# Designing a minibinder against a Parcubacteria cupin

The target was a cupin 2 conserved barrel domain-containing protein from the Parcubacteria group, possibly one domain of a longer chain. The binding site lay mostly on β-strands, where hydrophobic side chains mixed with histidines and lysines.

Target sequence: MVKKYDRHVLHENPKIEVVHIKWPPGAESRPHDHGKSYGKVKVLSGKVFQLVFDKKTKKFLRRDVMVAGDVMIETPDLIHIMGNDSKTEIAETLHVYTPKLVMKYYSLAMFKWPGMPKLKKKRRRKSWPPKENLTKKWGPKL

Starting binder, a helical design of 94 residues: SREALERRVRELFAEVKRLYAAAMRERTLPAVRAFRQGVRRFFNAAQLVFDPDDIRLATDSGLRVESAAEMQIEVRRLRRELLRAAGLSPDDDQ

Co-folded model of the target and the binder:
């Protein structure tokens, strides 16, 4: 289960977007890019990770771990997933994008990386024949 | 000037911290009101730092977009803590 992160826009206009994000333990973003924007991300507290993918090929490039005080640059040629690298503490990040951010989201199914959680297949319950094999009724029984 | 704006923002940030400490110590509504006025003055000044012409991401010798944003984050935290301690609802106006 992926916990949501809390995104607060401090300022935005066409030339710049300034965002503060709180990452509870277990929080992760979806795979996304940053459009034509360059981004500067500073870790304010805690520990975060990112999974970096090539935008053209979707190939996994690297996993980065960053701690309080670390800064990184996001570029238009990459897709990433960012998240909290701690199971117990909140992380906080400050993001500055130029120009204003326009993100494109990608399906998680398009990506593979080392240590990726495996999808659990839903087990199909075997049932007595009348329930599965004939006509299904819709709506409440009574 | 740009330098004067950055100096004023830092001064207003320091004033917010002083007013916070005073309000937490005194626990009076006048002290809370003085703190809220200080916060408003700080936010108004800090927003001017986000001028569109200041779009560079690199750090130089003055107050930067990052520094102003970090101060805003801290001021929002102080306001939330003080209002909670005073039994008031947090203000989500920034």
């Amino acid at each position: 289960m992926v916990k949501k992160y809390d995104r607060h826009v401090l300022h935005e206009n066409p030339k710049i977007e300034v965002v503060h994000i709180k990452w509870p333990p277990g929080a992760e973003s979806r795979p996304h890019d940053h459009g034509k924007s360059y981004g500067k991300v500073k870790v304010l507290s805690g520990k975060v990770f990112q999974l970096v993918f090539d935008k053209k090929t979707k190939k996994f490039l690297r996993r980065d771990v960053m701690v309080a005080g670390d800064v990184m640059i996001e570029t238009p040629d990459l897709i990433h997933i960012m998240g909290n690298d701690s199971k117990t503490e909140i992380a906080e990040t400050l993001h500055v994008y130029t120009p204003k951010l326009v993100m494109k989201y990608y399906s998680l199914a398009m990506f593979k990386w080392p240590g990726m959680p495996k999808l659990k297949k839903k087990r199909r319950r075997k049932s007595w024949p009348p329930k599965e094999n004939l006509t299904k009724k819709w709506g409440p029984k009574l | 000037s740009r330098e004067a704006l950055e100096r004023r923002v830092r001064e207003l940030f320091a004033e917010v911290k002083r007013l916070y400490a005073a309000a937490m110590r005194e626990r009076t509504l006048p002290a809370v009101r003085a703190f809220r006025q200080g916060v408003r003055r700080f936010f108004n000044a800090a927003q001017l730092v986000f001028d569109p012409d200041d779009i560079r991401l690199a750090t130089d010798s003055g107050l930067r977009v990052e520094s102003a944003a970090e101060m805003q984050i801290e001021v929002r935290r102080l306001r939330r803590e003080l209002l909670r301690a005073a039994g008031l609802s947090p203000d989500d106006d920034q």

Every structure and outcome described here was computed rather than measured. Each trial mutated the binder and was compared with the baseline, the best design up to that point.

## Trial 1: Q47L + L57Y + E70V + R76N

This combination was predicted to weaken binding greatly. The binder's Gln47 and Arg76 had hydrogen-bonded to target His11 and His8, Glu70 had formed a salt bridge with target Lys42, and Leu57 had nestled among target Tyr38, Lys40, Val96 and Thr98. The variant could not be placed reliably, so no single mutation could be blamed.

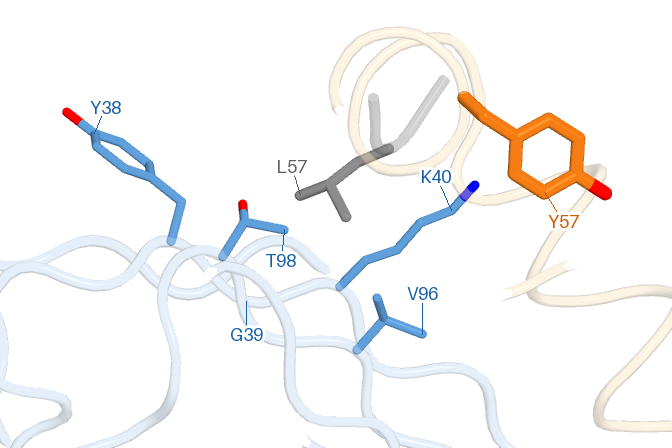
L57Y overlaid on the earlier pose near target Tyr38, Lys40, Val96 and Thr98, with the old side chain gray, the new one orange and target residues blue. Each close-up shows one of several predicted models, with close polar atoms joined by dashes; a bond that most other predictions lack is treated as absent in the text.

## Trial 2: P30A + G62Y

The pair scored about level with the baseline and was not kept. Binder position 30 made no lasting contact either way. Tyr62, on helix 4, reached target Lys40 and Val96 where glycine had touched nothing, but lost packing by the binder's Glu66 and Arg76 may have offset this.

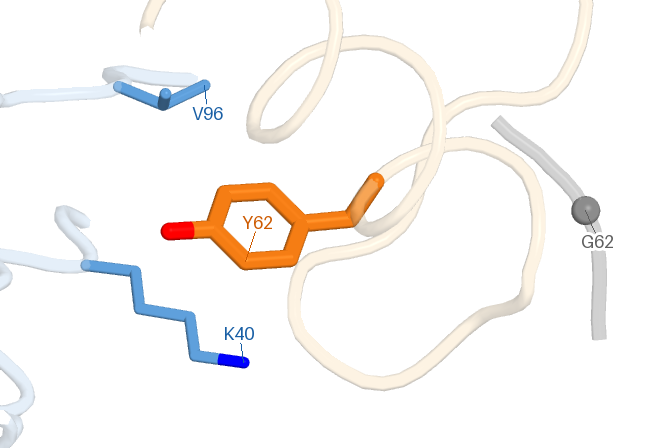
G62Y beside target Lys40 and Val96.

## Trial 3: K17Q + A58G + G62Y + Q72L

The calculation favored this set, which became the baseline. The binder's Tyr62 lay against target Lys40, Val96 and Thr98 and hydrogen-bonded to the backbone of Lys40 and Val96. Binder Leu72 made hydrophobic contact with target Leu10, which glutamine had only grazed. Positions 17 and 58 stayed off the interface. Since G62Y had brought no gain in trial 2, its companions probably mattered.

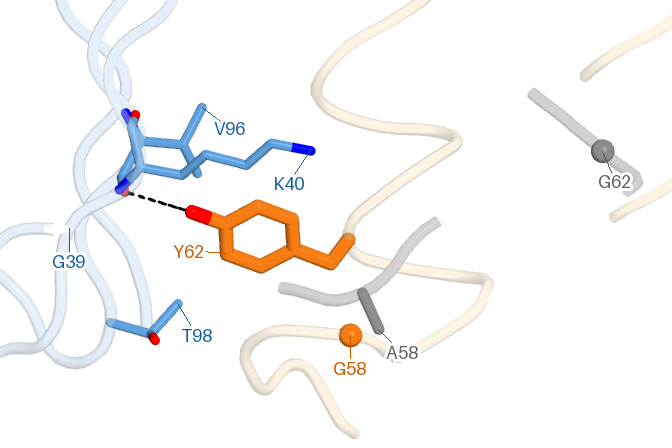
G62Y and A58G with target Gly39, Lys40, Val96 and Thr98.

## Trial 4: P52G + A69L

These mutations were expected to reduce affinity sharply. Binder position 52 still only brushed target Lys15. On helix 4, Ala69 had rested on target Leu94, and leucine also reached Val18. However, the binder shifted, and its Glu70 and Ile73 lost packing, suggesting that the larger side chain wedged the helix away.

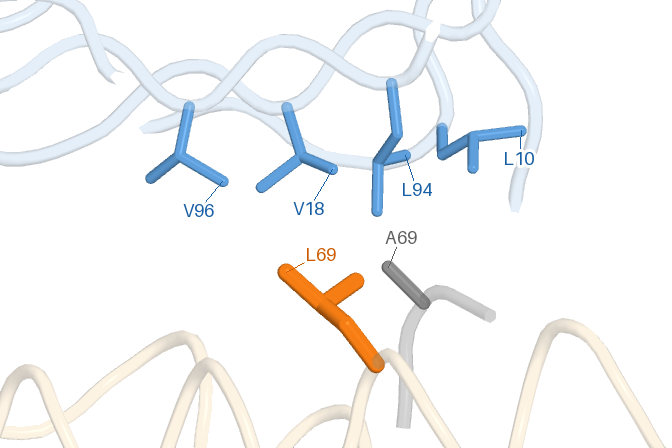
A69L among target Leu10, Val18, Leu94 and Val96.

## Trial 5: Y62I

Isoleucine scored below the baseline. It still touched target Lys40 and Val96, but lost tyrosine's backbone hydrogen bonds and its contact with target Thr98. A short, branched side chain with no hydroxyl apparently suited this partly polar patch less well.

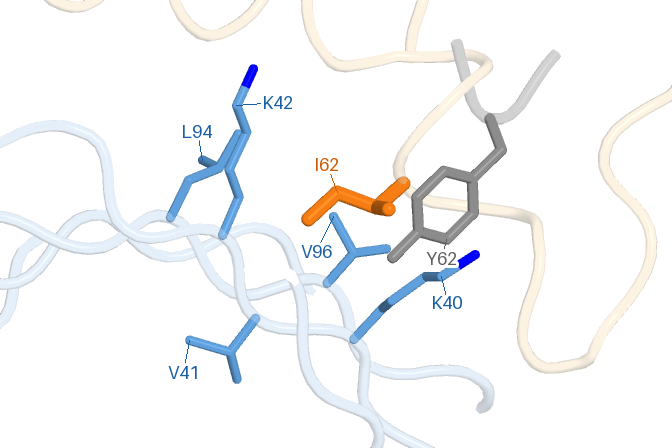
Y62I near target Lys40, Val41, Lys42, Leu94 and Val96.

## Trial 6: R80Q

Predicted binding was essentially unchanged, and the baseline stood. The binder's Arg80 had sat near target Lys22, another positive charge, whereas glutamine made no stable contact. Any repulsion there was probably minor.

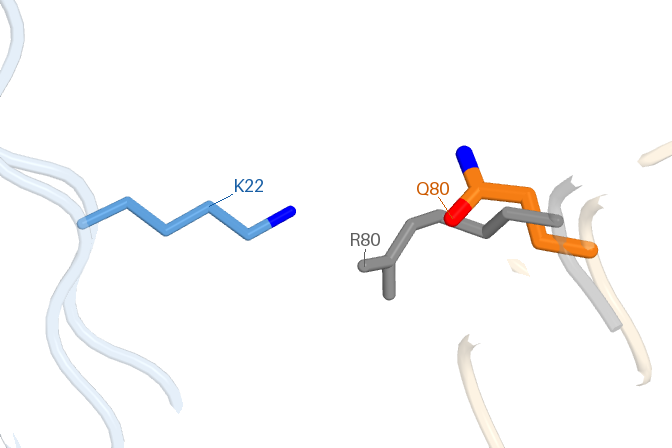
R80Q and target Lys22.

## Trial 7: D53S + R56K + E66Q + E70L

The calculation showed no clear preference, so the set was dropped. The binder's Glu66 and Glu70 gave up salt bridges to target Lys40 and Lys42. Instead, Gln66 leaned on target Lys42 and Leu94, and Leu70 on target Leu44. Binder Ser53 lost a backbone hydrogen bond to target Lys15, and position 56 stayed clear. The salt bridges seemed replaceable, perhaps because packing compensated.

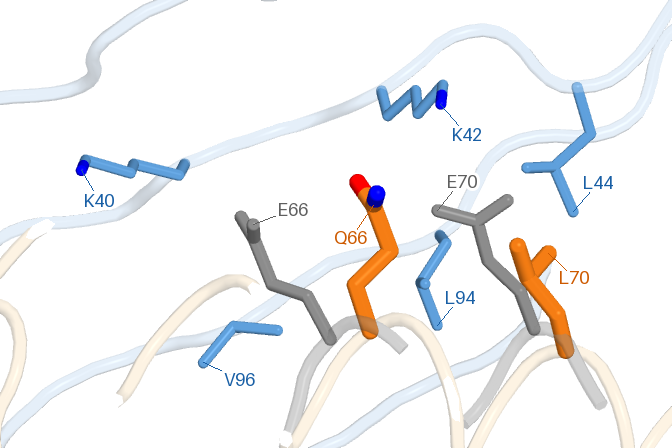
E70L and E66Q with target Lys40, Lys42, Leu44, Leu94 and Val96.

## Trial 8: I55A + A69P

The pair was strongly disfavored by the calculation. The binder's Ile55 had contacted target Ile16 and Thr98, and Ala69 target Leu94; afterward, no dependable binding arrangement emerged. Alanine removes hydrophobic bulk and proline disrupts helices, so either could have been responsible.

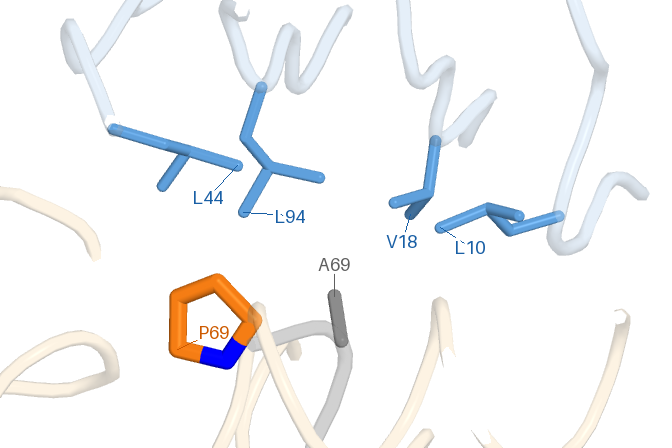
A69P near target Leu10, Val18, Leu44 and Leu94.

## Trial 9: P52L

Leucine was predicted to strengthen binding and joined the baseline. On helix 3, proline had skimmed target Lys15, while leucine made no persistent contact. The neighboring binder residue, Asp51, gained a hydrogen bond to target His11, hinting at an indirect effect through the backbone.

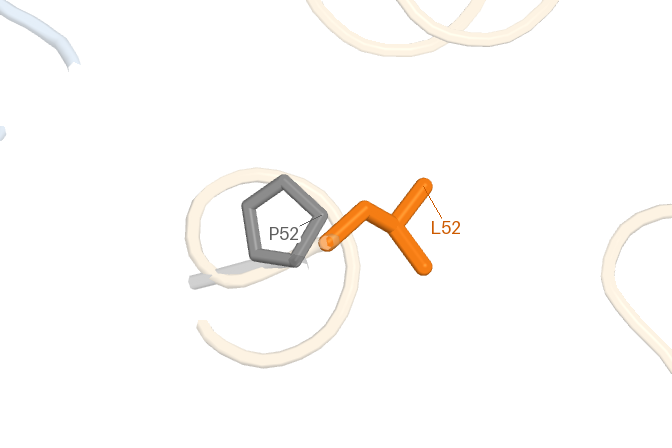
P52L, with no target residue close enough to draw.

## Trial 10: Q47A + I73R

Affinity was expected to fall, and the baseline was retained. The binder's Ala47 could not preserve glutamine's hydrogen bond to target His11. Arg73 kept isoleucine's contacts with target Leu10 and His20 and added Leu44, but brought charge into a largely nonpolar spot. Binder Asp51 also lost its hydrogen bonds.

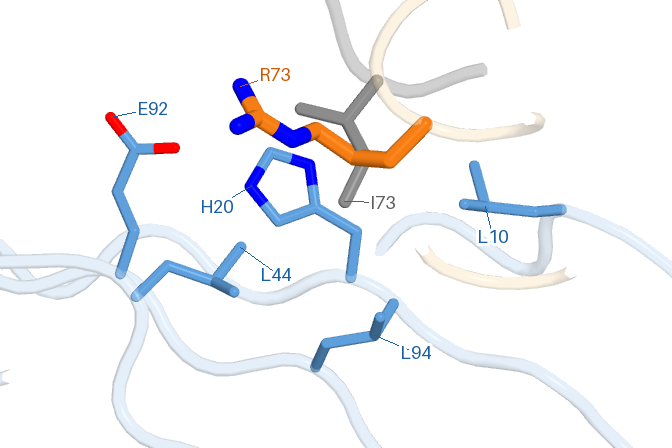
I73R among target Leu10, His20, Leu44, Glu92 and Leu94.

## Trial 11: D51Q + D53P + E70Q + I73L

This variant scored below the baseline. The binder's Gln51 lacked aspartate's hydrogen bonds to target His11 and Asn13, Pro53 lost a faint contact with target Lys15, and Gln70 lacked the salt bridge to target Lys42. Leu73 preserved isoleucine's contacts. The binder moved, and the combined polar losses may explain the decline.

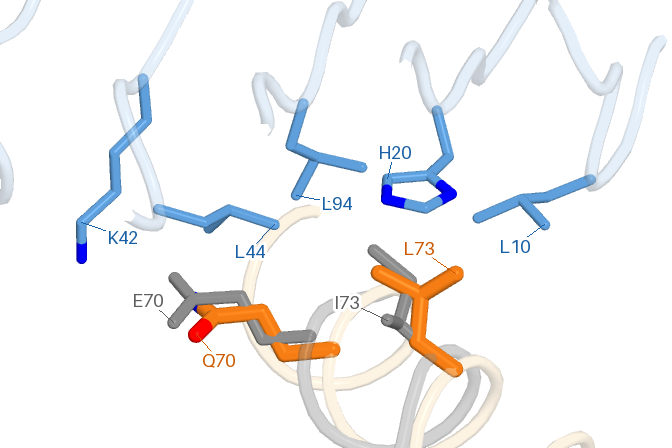
I73L and E70Q with target Leu10, His20, Lys42, Leu44 and Leu94.

## Trial 12: L5K + R36M

The pair was expected to enhance affinity and was carried forward. Neither position, on helices 1 and 2, held a steady target contact before or after, so local contacts did not explain the gain. The binder repositioned: its Phe43 settled against target His11 and Val18 and made a backbone hydrogen bond to target Asn13, while binder Gln47, Phe50 and Asp51 released His11.

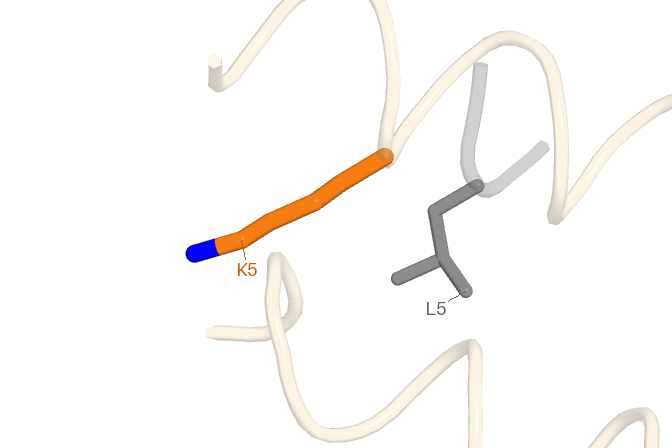
L5K, with no target residue near enough to show.

## Trial 13: I55Q + Y62W

These mutations scored far below the baseline. In the new orientation, the binder's Ile55 had fitted against target Gly39, Lys40, Tyr97 and Thr98, with a backbone hydrogen bond to Lys40. Glutamine kept none of this. Trp62 retained tyrosine's packing and added target Thr98, making the loss of hydrophobic Ile55 the likelier cause.

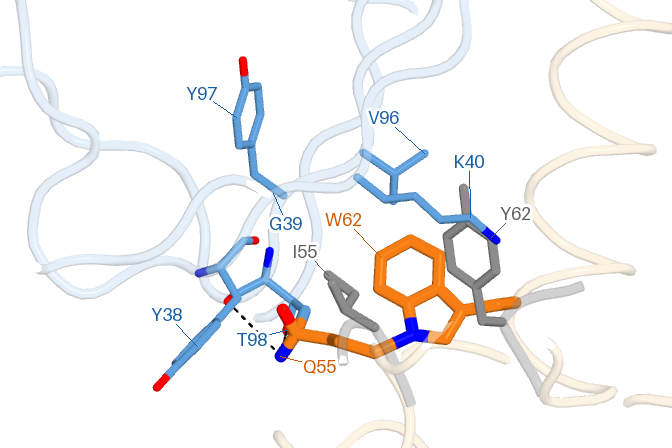
I55Q and Y62W with target Tyr38, Gly39, Lys40, Val96, Tyr97 and Thr98.

## Trial 14: L52P + I55V + Y62M + E70L

The calculation rated this set about equal to the baseline, which stayed. The binder's Pro52 kept leucine's contact with target Tyr38, Val55 remained against target Gly39 and Lys40, and Met62 covered target Lys40 and Val96 as tyrosine had. Leu70 traded a salt bridge for contact with target Leu94. Tyr62 had already lost its hydrogen bonds in this orientation, which may explain why methionine sufficed.

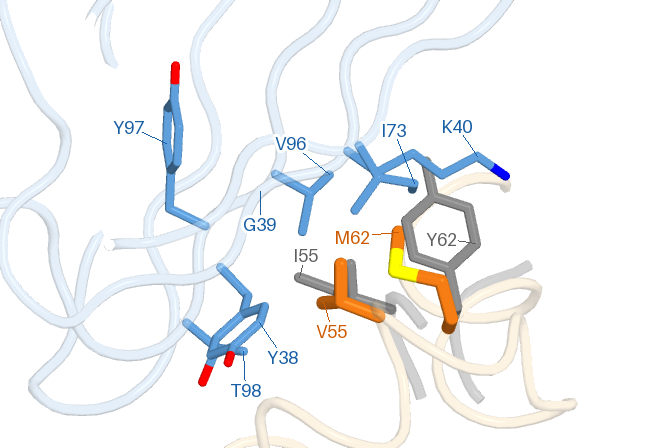
I55V and Y62M with target Tyr38, Gly39, Lys40, Ile73, Val96, Tyr97 and Thr98.

## Trial 15: Q47E + I55L + E70A + R76S

Binding was predicted to weaken. The binder's Leu55 kept and extended isoleucine's contacts. Glu47 hydrogen-bonded to target Asn13 but left Lys15 and Ile16. Ala70 lost target Lys42 and Leu44, and Ser76 lost target His8. Shortening these helix 4 side chains plausibly contributed.

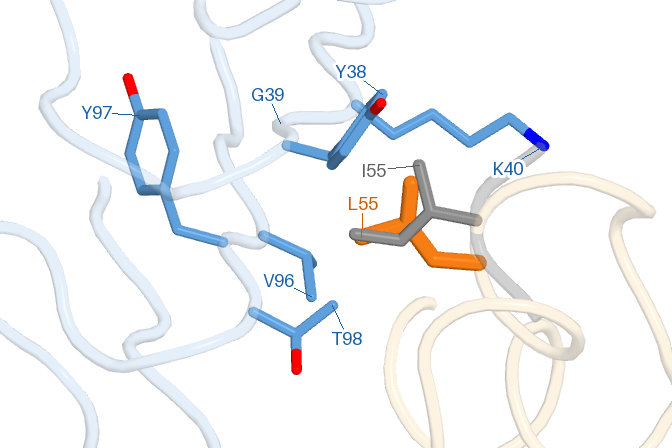
I55L with target Tyr38, Gly39, Lys40, Val96, Tyr97 and Thr98.

## Trial 16: Q47F + Y62Q

The calculation heavily disfavored this pair. The binder's Gln47 had lain against target Asn13, Lys15 and Ile16, but phenylalanine merely grazed target Leu10 and His11. Gln62 kept only a light touch on target Lys40 and Val96. The binder shifted and its Phe43 disengaged, possibly reflecting poorer fit at both positions.

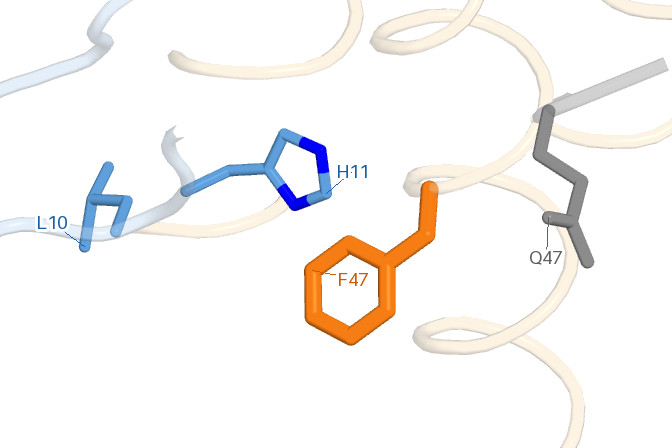
Q47F near target Leu10 and His11.

## Trial 17: F43E + A46W + F50K + R56Y

A large drop in affinity was predicted. The binder's Glu43 lost all of phenylalanine's contacts, and Lys50 left target Ile16, Val96 and Thr98 for His11. Trp46 reached target Leu10 as the binder moved, while Tyr56 lost arginine's contact with target Tyr38. Charged side chains were probably poor substitutes for aromatic rings on these hydrophobic patches.

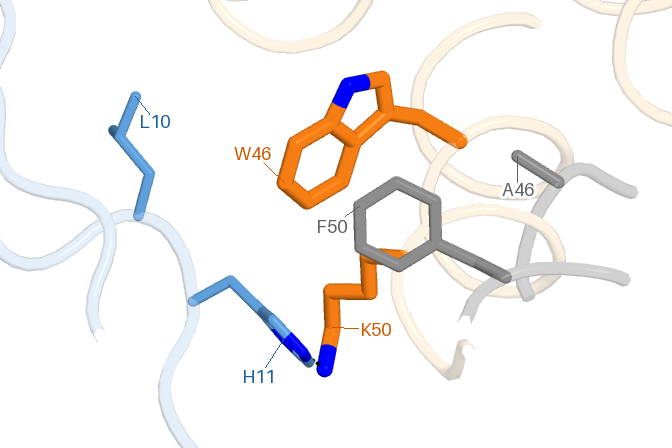
F50K and A46W with target Leu10 and His11.

## Trial 18: R40Q + L72M

This variant scored far below the baseline. The binder's Arg40 had only brushed target His11, glutamine made no contact, and Met72 still touched target Leu10. These small differences did not explain the size of the drop. The binder slid back toward its earlier contacts with target His11, losing those made by its Phe43.

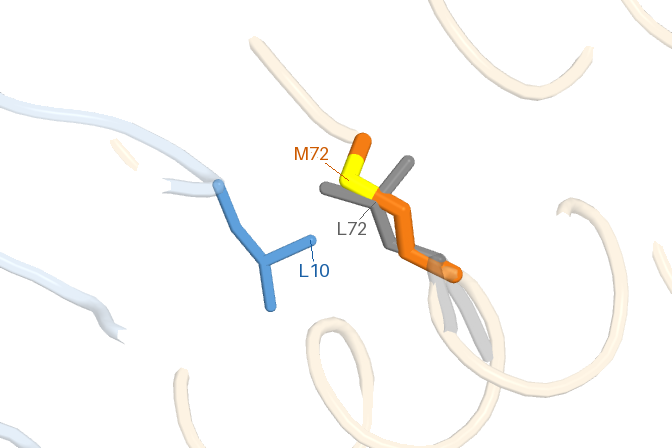
L72M beside target Leu10.

## The best design

The trial 12 design, carrying L5K + K17Q + R36M + P52L + A58G + G62Y + Q72L, had a confidently modelled interface and scored far above the start.

Final binder: SREAKERRVRELFAEVQRLYAAAMRERTLPAVRAFMQGVRRFFNAAQLVFDLDDIRLGTDSYLRVESAAEMLIEVRRLRRELLRAAGLSPDDDQ

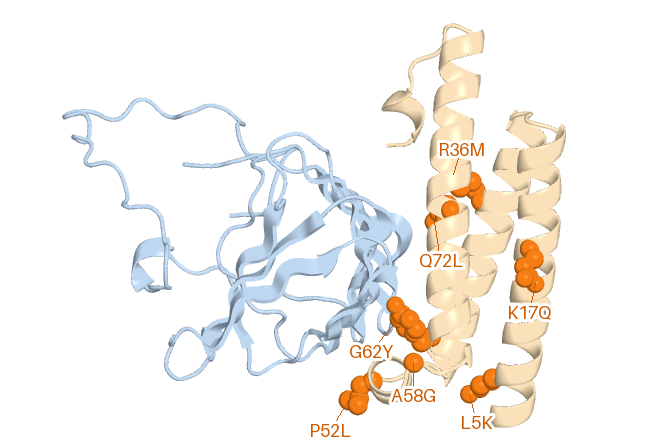
The final complex, with the target pale blue, the binder pale orange and side chains changed from the start as orange spheres.

## What this target wants from a binder

The predictions favored hydrophobic coverage of the strands. Binder Phe43 covered target His11 and Val18, Phe50 covered target Ile16, Val96 and Thr98, and Leu72 and Ile73 met target Leu10. Position 55, beside target Gly39 and Lys40, suited a branched aliphatic side chain. Position 62 suited tyrosine, with methionine tolerated in one combination, and position 69 seemed to need a small residue over target Leu94.

Among polar contacts, the calculations supported keeping binder Gln47 near target Asn13 and Arg76 against target His8. The salt bridges from binder Glu66 and Glu70 appeared negotiable when other packing replaced them.

The predictions argued against charge at binder positions 43, 50 and 73, glutamine at 55 or 62, alanine at 55, and leucine or proline at 69, though these were all tested alongside other mutations. They also favored checking the whole interface after each change, since mutations away from the target could reposition the binder.